# Tuning a minibinder against a BclA C-terminal domain-containing protein

The target is a BclA C-terminal domain-containing protein from *Anaerobacillus alkalilacustris*.

Target sequence: MKGTLDCEFAYIYNESALTVPVESDVTFDTNGITTAGITHTPGIAEISIAEAGHYNISFSVSGVETNQFALFLNGVEVSGTVYGSGAGTQQNNGQAIIAIAAGDILTLRNHSSAAAVTLQTLAGGTQTNVNTSILIEKLT

Starting binder: SGFTLSELLKLAKEDLSVIKDTYKSDIKTLKKKGKLSKKKRKKIRKRYRKNLKKQIKDIRKAAKEYNSSKIEELIESFLR

A model of the two together, with the target as the first chain:
């Protein structure tokens, strides 16, 4: 029962205009709904996960340029999480179930792209848009 | 939209600035690697201008209901 009844989740996103250089992490300016075991300070890249477990993680990147993004734990690439957008302004969506150790630091990185990636606030419409987001849910 | 003119100007400036920052970042990266040729500089500049034009289109769409020269003045400052 331990771990399966501890509901840990977070919605963390960025609405600010941002340039993400290759091999740099996305910074997130906003915390949506989060639980106590998943913490993040608005404006930084690092997401701290207190409890070990298997997590369902989804991310979305609205980048202007072609790109590749991946999940990193403690600065190390998580296998099977490199997702690409092969055309400009094409949405990059990724998801994975990953094992996380207690106290791990999760980041979303502009990884192996040909160039820096631009994240915008007024893409395609008349309201500010979320340009990057990450959804985190503990499964077990 | 629900923006004041001041809010829209701030957001528009930020969006235009990051496209310019991306361009500068790409040039800097190739210079560091010793790989910035005349051809690659042209390609990066062309991509920058394409992205800038697209962002200006989005800004004009967002600014449609405002009757102010300030948006166009901002845009002009980035087209030089």

All structures and binding changes here are computed predictions, not laboratory observations.

## Phe3Met/Asp15Glu

The binder's Phe3 lay against target Leu122, Gln127 and Thr128, while Asp15, in the first helix, hydrogen-bonded to target Thr121 and the backbone of Thr121 and Leu122. After both changes, predicted affinity stood far below that of the starting design. No reliable complex emerged, though glutamate's extra carbon may have misplaced the carboxylate.

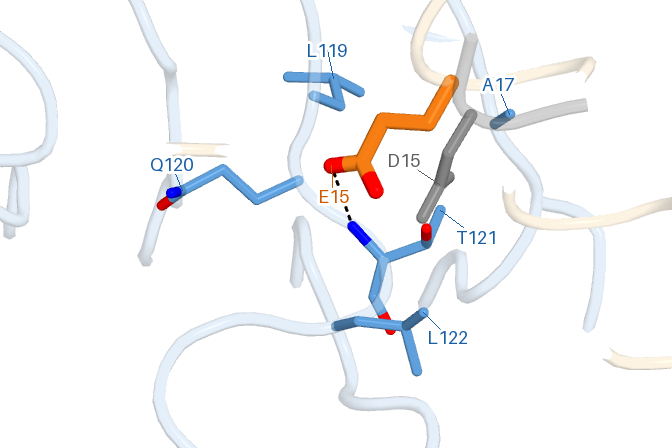
Asp15Glu near target Gln120, Thr121 and Leu122, with the old side chain gray, the new one orange and the target blue. Throughout, dashed lines are the polar contacts of just the one model drawn; the discussion ignores those that don't recur across predictions.

## Asp15Glu/Asp58His

Here Asp15Glu accompanied a change to second-helix Asp58, which hydrogen-bonded to the target's Gly124 backbone. The binder was predicted to badly underperform the parent sequence, the best design so far. Its placement was uncertain, and the repeated Asp15Glu was a natural suspect.

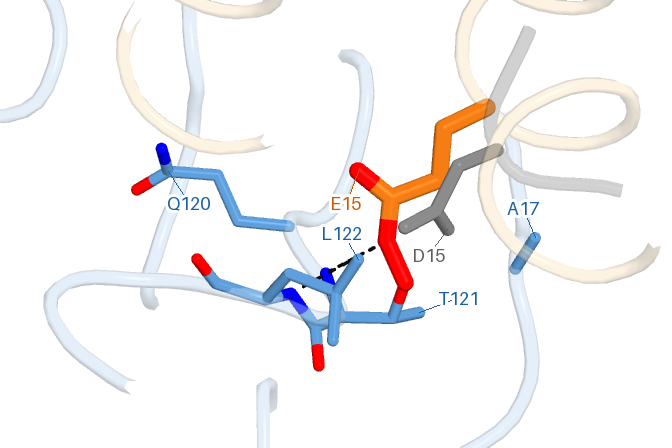
Asp15Glu beside target Ala17, Gln120, Thr121 and Leu122.

## Ser1His/Leu8Lys/Glu14Phe

These binder residues only grazed target Thr126, Leu122 and Ala17, respectively. Modelled recognition of the target was much poorer, with no convincing binding mode. Such faint contacts do not explain the loss.

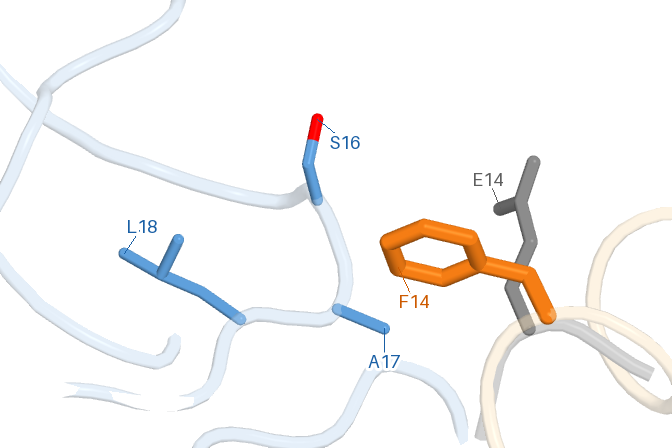
Glu14Phe, overlaid on the earlier design's pose, near target Ser16, Ala17 and Leu18.

## Val18Ala/Asp58Glu

Binder Val18 rested on target Ala17, Leu18 and Thr118, and its backbone hydrogen-bonded to target Thr19; Asp58 bonded to Gly124. The pair strengthened predicted binding and became the parent sequence.

Ala18 gave up the packing but kept the backbone bond, and Glu58 still reached Gly124. A smaller residue may have let the helix settle against the target strand, or glutamate may have reached more comfortably. Both also favor helices more than their predecessors.

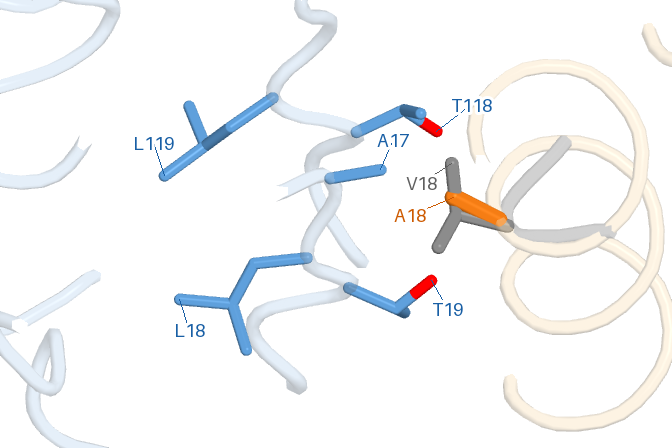
Val18Ala facing target Ala17, Leu18, Thr19 and Thr118.

## Asp15Asn/Asp21Gln/Arg47Leu

Binder Asp15 held the target's Thr121–Leu122 loop, Asp21 brushed Thr19, and Arg47 leaned on Glu65. Computed affinity fell below that of the parent sequence. Asn15 lost the Leu122 backbone bond and Leu47 left Glu65. An amide replaces an accepting oxygen with a donor, which probably suits backbone NH groups less well.

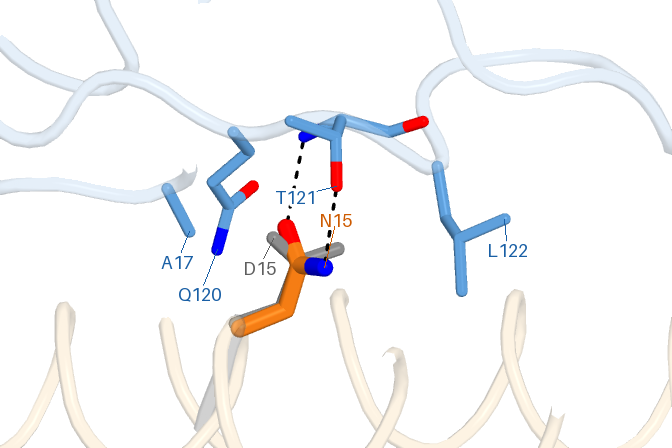
Asp15Asn near target Gln120, Thr121 and Leu122.

## Leu11Glu/Asp15His/Lys54Gln

Binder Leu11 packed against target Leu122 and Thr128, near Asp15's loop bonds, while Lys54 skimmed Thr89. This variant was predicted to perform far worse than the parent sequence. Glu11 and Gln54 gained hydrogen bonds to Thr121 and Thr89, but His15 made neither backbone bond. The new polar contacts apparently could not compensate.

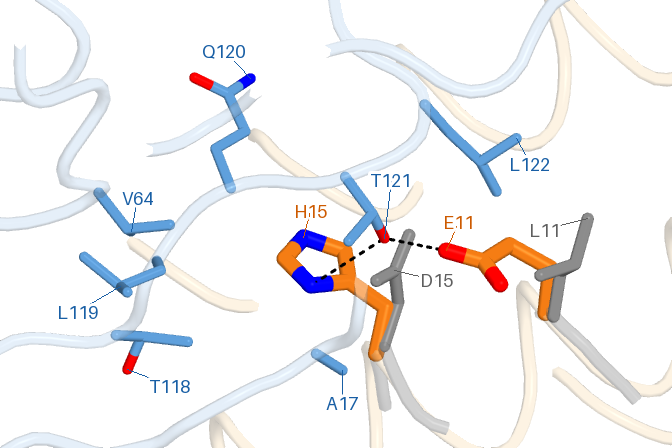
Asp15His and Leu11Glu around target Gln120, Thr121 and Leu122.

## Asp15Asn/Ala18Glu/Thr22Ser

Along the binder's first helix, Asp15 gripped the target loop, Ala18's backbone bonded to Thr19, and Thr22 bonded to Thr19 and Thr118 while touching Ala116. Predicted recognition dropped sharply, and no dependable complex formed. With three contact sites altered, no single change could be blamed.

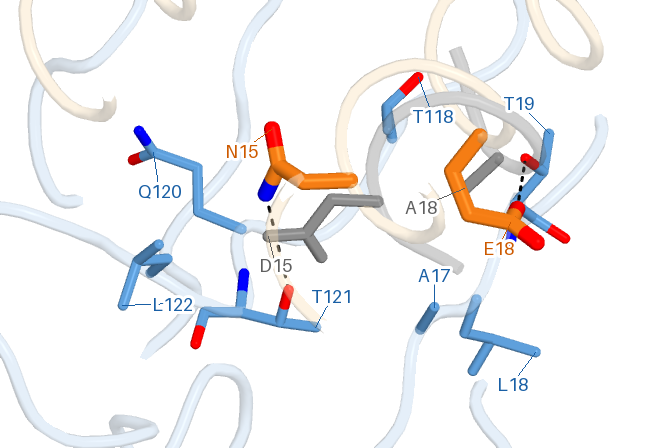
Asp15Asn and Ala18Glu near target Thr19, Thr118, Thr121 and Leu122.

## Ala18Arg/Gln55Leu/Ala62Gly

Binder Ala18 sat at target Thr19, Gln55 hydrogen-bonded to Gln120, and Ala62 lay just within reach of Gly125 and Thr126. The changes greatly weakened modelled binding, leaving the orientation unresolved. Arginine may have crowded the target strand, and glycine may have loosened the second helix.

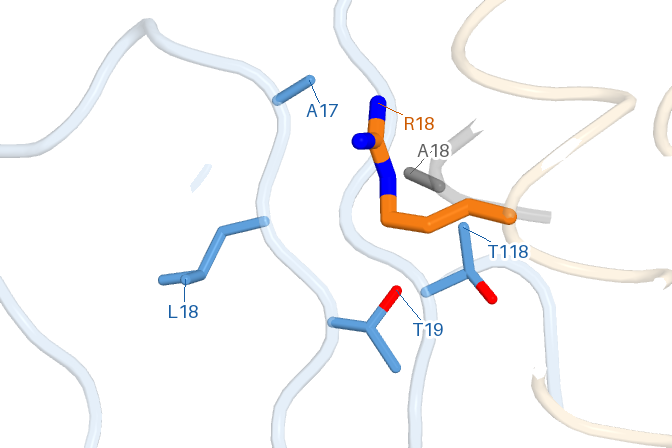
Ala18Arg opposite target Ala17, Leu18, Thr19 and Thr118.

## Glu14Pro/Asp26Gln/Lys54Phe

Binder Asp26 touched target Ala115 and bonded to the Ala116 backbone; Glu14 and Lys54 scarcely met Ala17 and Thr89. Expected affinity ended far below the parent sequence's, without a trustworthy pose. Proline could have distorted the helix beside Asp15, and glutamine may have lost the Ala116 bond.

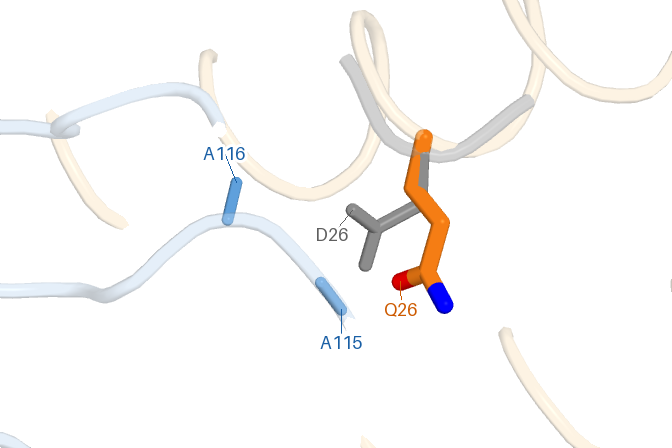
Asp26Gln, overlaid on the earlier design's pose, beside target Ala115 and Ala116.

## Thr22Gln/Asn51Ser

Binder Thr22 bridged target Thr19 and Thr118, and Asn51 rested on Val64. The variant fell well short of the parent sequence in the predictions and found no clear placement. Glutamine plausibly could not mimic threonine's compact hydroxyl bridge.

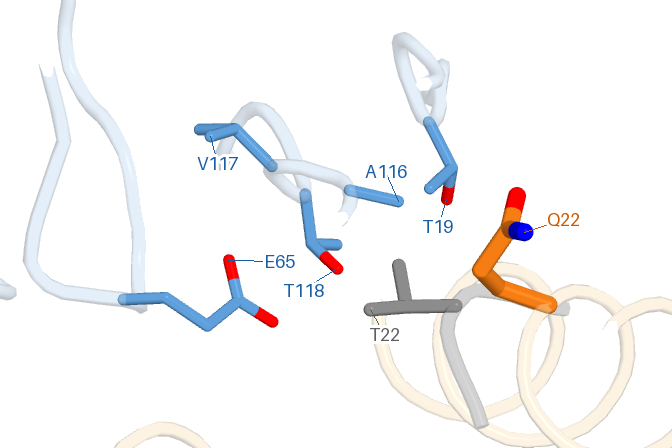
Thr22Gln among target Thr19, Ala116 and Thr118.

## Asp15Glu/Ile19Leu/Ala62Leu

Alongside the loop-binding Asp15, binder Ile19 and Ala62 lightly touched target Thr118 and Gly125/Thr126. Computed recognition was far poorer than in the parent sequence.

Leu19 packed against Val64 and Thr118, and Leu62 against Thr126. Glu15 kept both backbone bonds but lost the other Thr121 bond and the Gln120 contact, while binder Glu58 released Gly124. The bulkier residues may have shifted the binder out of register.

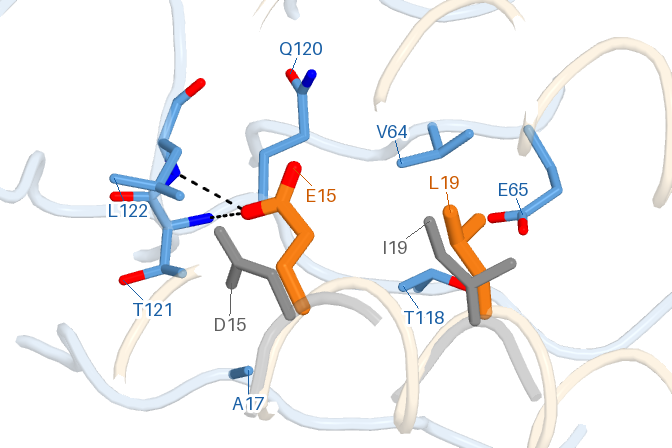
Asp15Glu and Ile19Leu near target Val64, Thr118, Thr121 and Leu122.

## Phe3Leu/Leu8Val/Asp21Asn

Binder Phe3 covered target Leu122, Gln127 and Thr128, while Leu8 and Asp21 grazed Leu122 and Thr19. Together the changes strengthened predicted binding and were carried forward.

Leu3 kept Gln127 and Thr128 but left Leu122. Elsewhere, binder Leu11, Ile19 and Ala62 gained packing on target Thr121, Thr118 and Leu122, respectively. Trimming hydrophobic bulk may have allowed a closer fit.

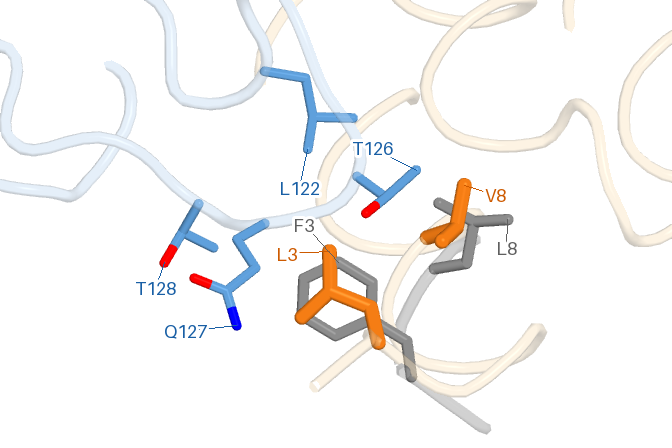
Phe3Leu and Leu8Val near target Leu122, Gln127 and Thr128.

## Leu11Phe/Thr22Leu

Binder Leu11 contacted target Thr121, Leu122 and Thr128, and Thr22 linked Thr19 with Thr118. Modelled affinity sank far below that of the parent sequence.

Phe11 kept the same partners. Leu22, lacking a hydroxyl, merely packed on Thr19 and Ala116, and binder Asp26 lost its Ala116 bond. Disruption of this polar cluster seemed the likelier cause.

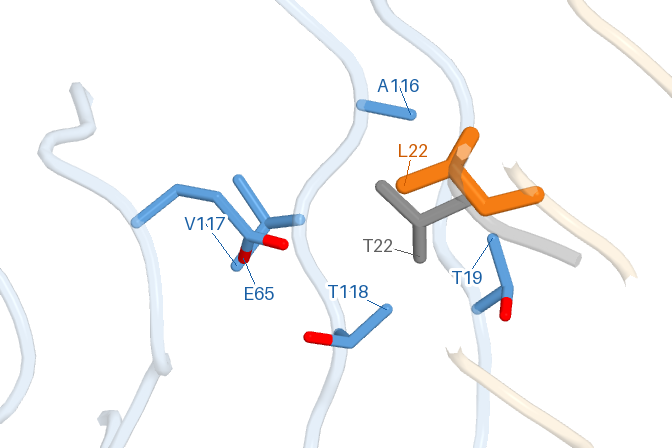
Thr22Leu beside target Thr19, Ala116 and Thr118.

## Ser25Glu/Lys32Arg/Ile44Leu

Binder Ser25 brushed target Thr19, Pro21 and Ala116; Lys32 and Ile44 had no lasting contacts. This binder was predicted to outperform the parent sequence and replaced it.

Only Glu25 engaged the target, packing against Pro21 and Ala116. Its longer side chain probably extended the interface, although the other changes could have helped the fold.

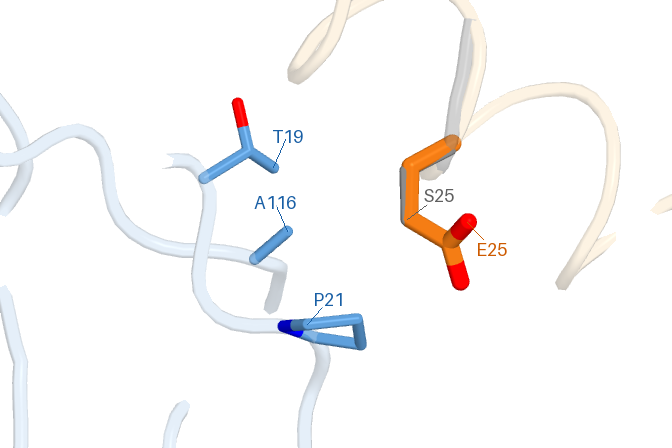
Ser25Glu next to target Thr19, Pro21 and Ala116.

## Gly2Glu/Asp15Gln

Binder Gly2 skimmed target Thr126 and Gln127, while Asp15 held Thr121 and Leu122. Predicted recognition was poorer than in the parent sequence. Gln15 missed the Leu122 backbone, and binder Leu3 and Leu11 both left Thr128. As with asparagine, a neutral amide seemed an incomplete substitute.

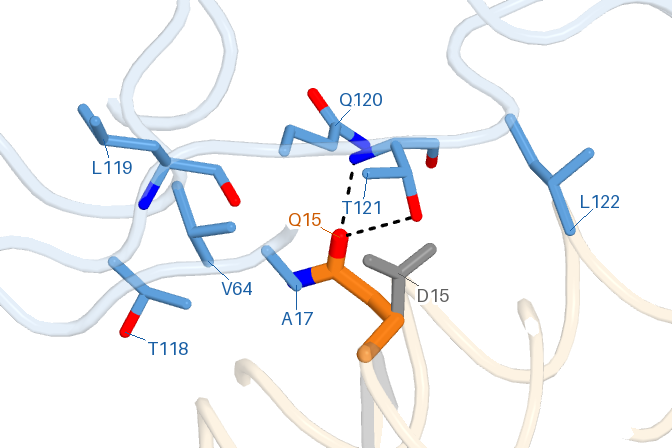
Asp15Gln near target Gln120, Thr121 and Leu122.

## Lys20Arg/Thr29Glu/Ser69Lys

None of these binder residues, spread over the first and third helices, consistently touched the target. The changes left computed binding about the same, and the parent sequence stayed. The replacements also remained clear of the interface, which likely explained the result.

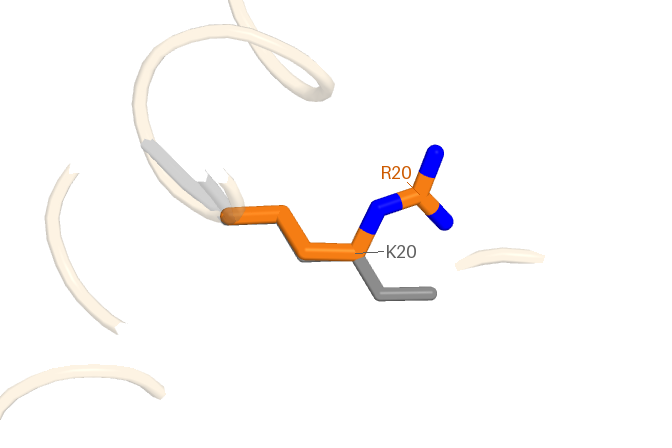
Lys20Arg, with no target residue close enough to be drawn.

## Asp15Asn/Ala18Thr/Ala62Ser

Binder Asp15 bonded to the target loop, Ala18 to Thr19, and Ala62 packed on Leu122. Expected affinity stood far below the parent sequence's.

Thr18 restored valine-like packing and Ser62 bonded to the Gly125 backbone. However, Asn15 retained only its Thr121 backbone bond, and binder Gln55 also lost a bond to Leu122's backbone. Holding that loop apparently mattered more than adding contacts.

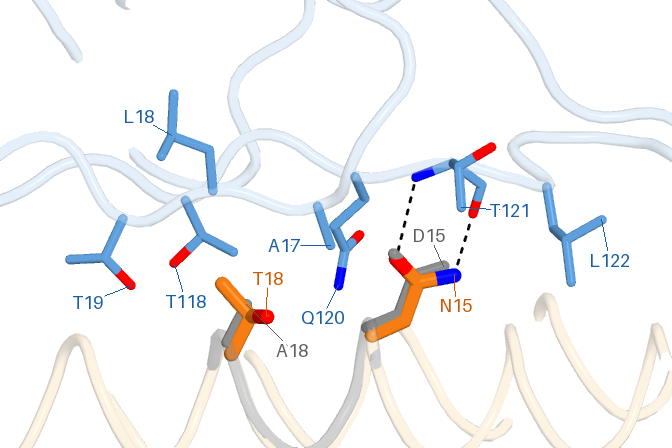
Asp15Asn and Ala18Thr near target Leu18, Thr19, Thr118 and Thr121.

## Ile19His/Asn21Glu/Gln55Val

Binder Ile19 rested on target Thr118, Asn21 grazed Thr19, and Gln55 bonded to Gln120 and the Leu122 backbone. The variant was predicted to perform much like the parent sequence, which was retained.

His19 made only glancing contacts, and Val55 traded hydrogen bonds for packing on Val64. Binder Lys54 also settled against Thr89, so gains may have offset losses.

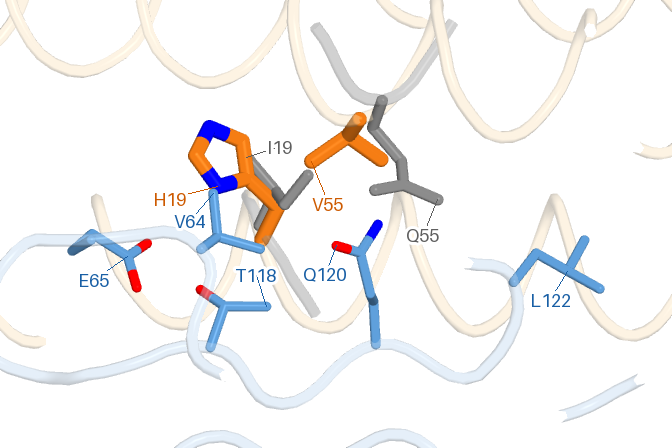
Gln55Val and Ile19His near target Val64, Thr118 and Gln120.

## The final design and the target's preferences

The best design combined Val18Ala/Asp58Glu, Phe3Leu/Leu8Val/Asp21Asn and Ser25Glu/Lys32Arg/Ile44Leu. It was predicted to bind far better than the start, with a confidently modelled interface.

Final binder: SGLTLSEVLKLAKEDLSAIKNTYKEDIKTLKRKGKLSKKKRKKLRKRYRKNLKKQIKEIRKAAKEYNSSKIEELIESFLR

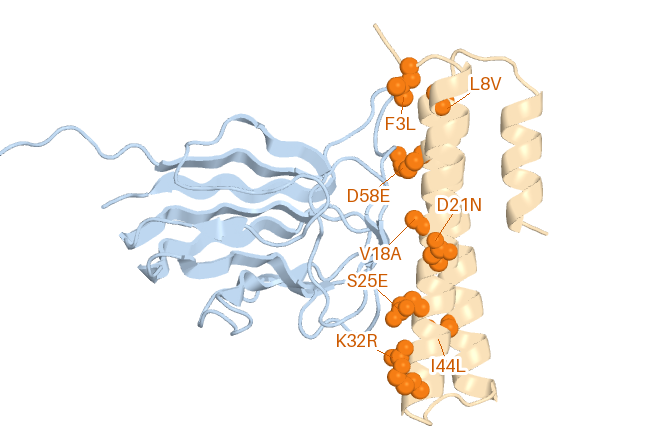
The final complex, with the target pale blue, the binder pale orange and side chains that differ from the start as orange spheres.

Changes always came in groups, so individual preferences remain inferences. The predictions most consistently favor a short carboxylate at binder position 15, holding the target's Thr121–Leu122 loop, and threonine at 22, bridging Thr19 and Thr118. Every variant replacing either fared worse.

They also favor a small alanine at 18 against the target strand, Asp26 at the Ala116 backbone and Glu25 over Pro21. Leucines at binder positions 3 and 11 suit the patch around target Thr128. On the second helix, Glu58 reaches the Gly124 backbone and Ala62 fits against Leu122, while Ile19 and Gln55 appear replaceable, at least together.

The predictions argue against enlarging position 18, putting helix breakers near the interface, or giving up the hydrogen bonds of Asp15 and Thr22 for extra packing.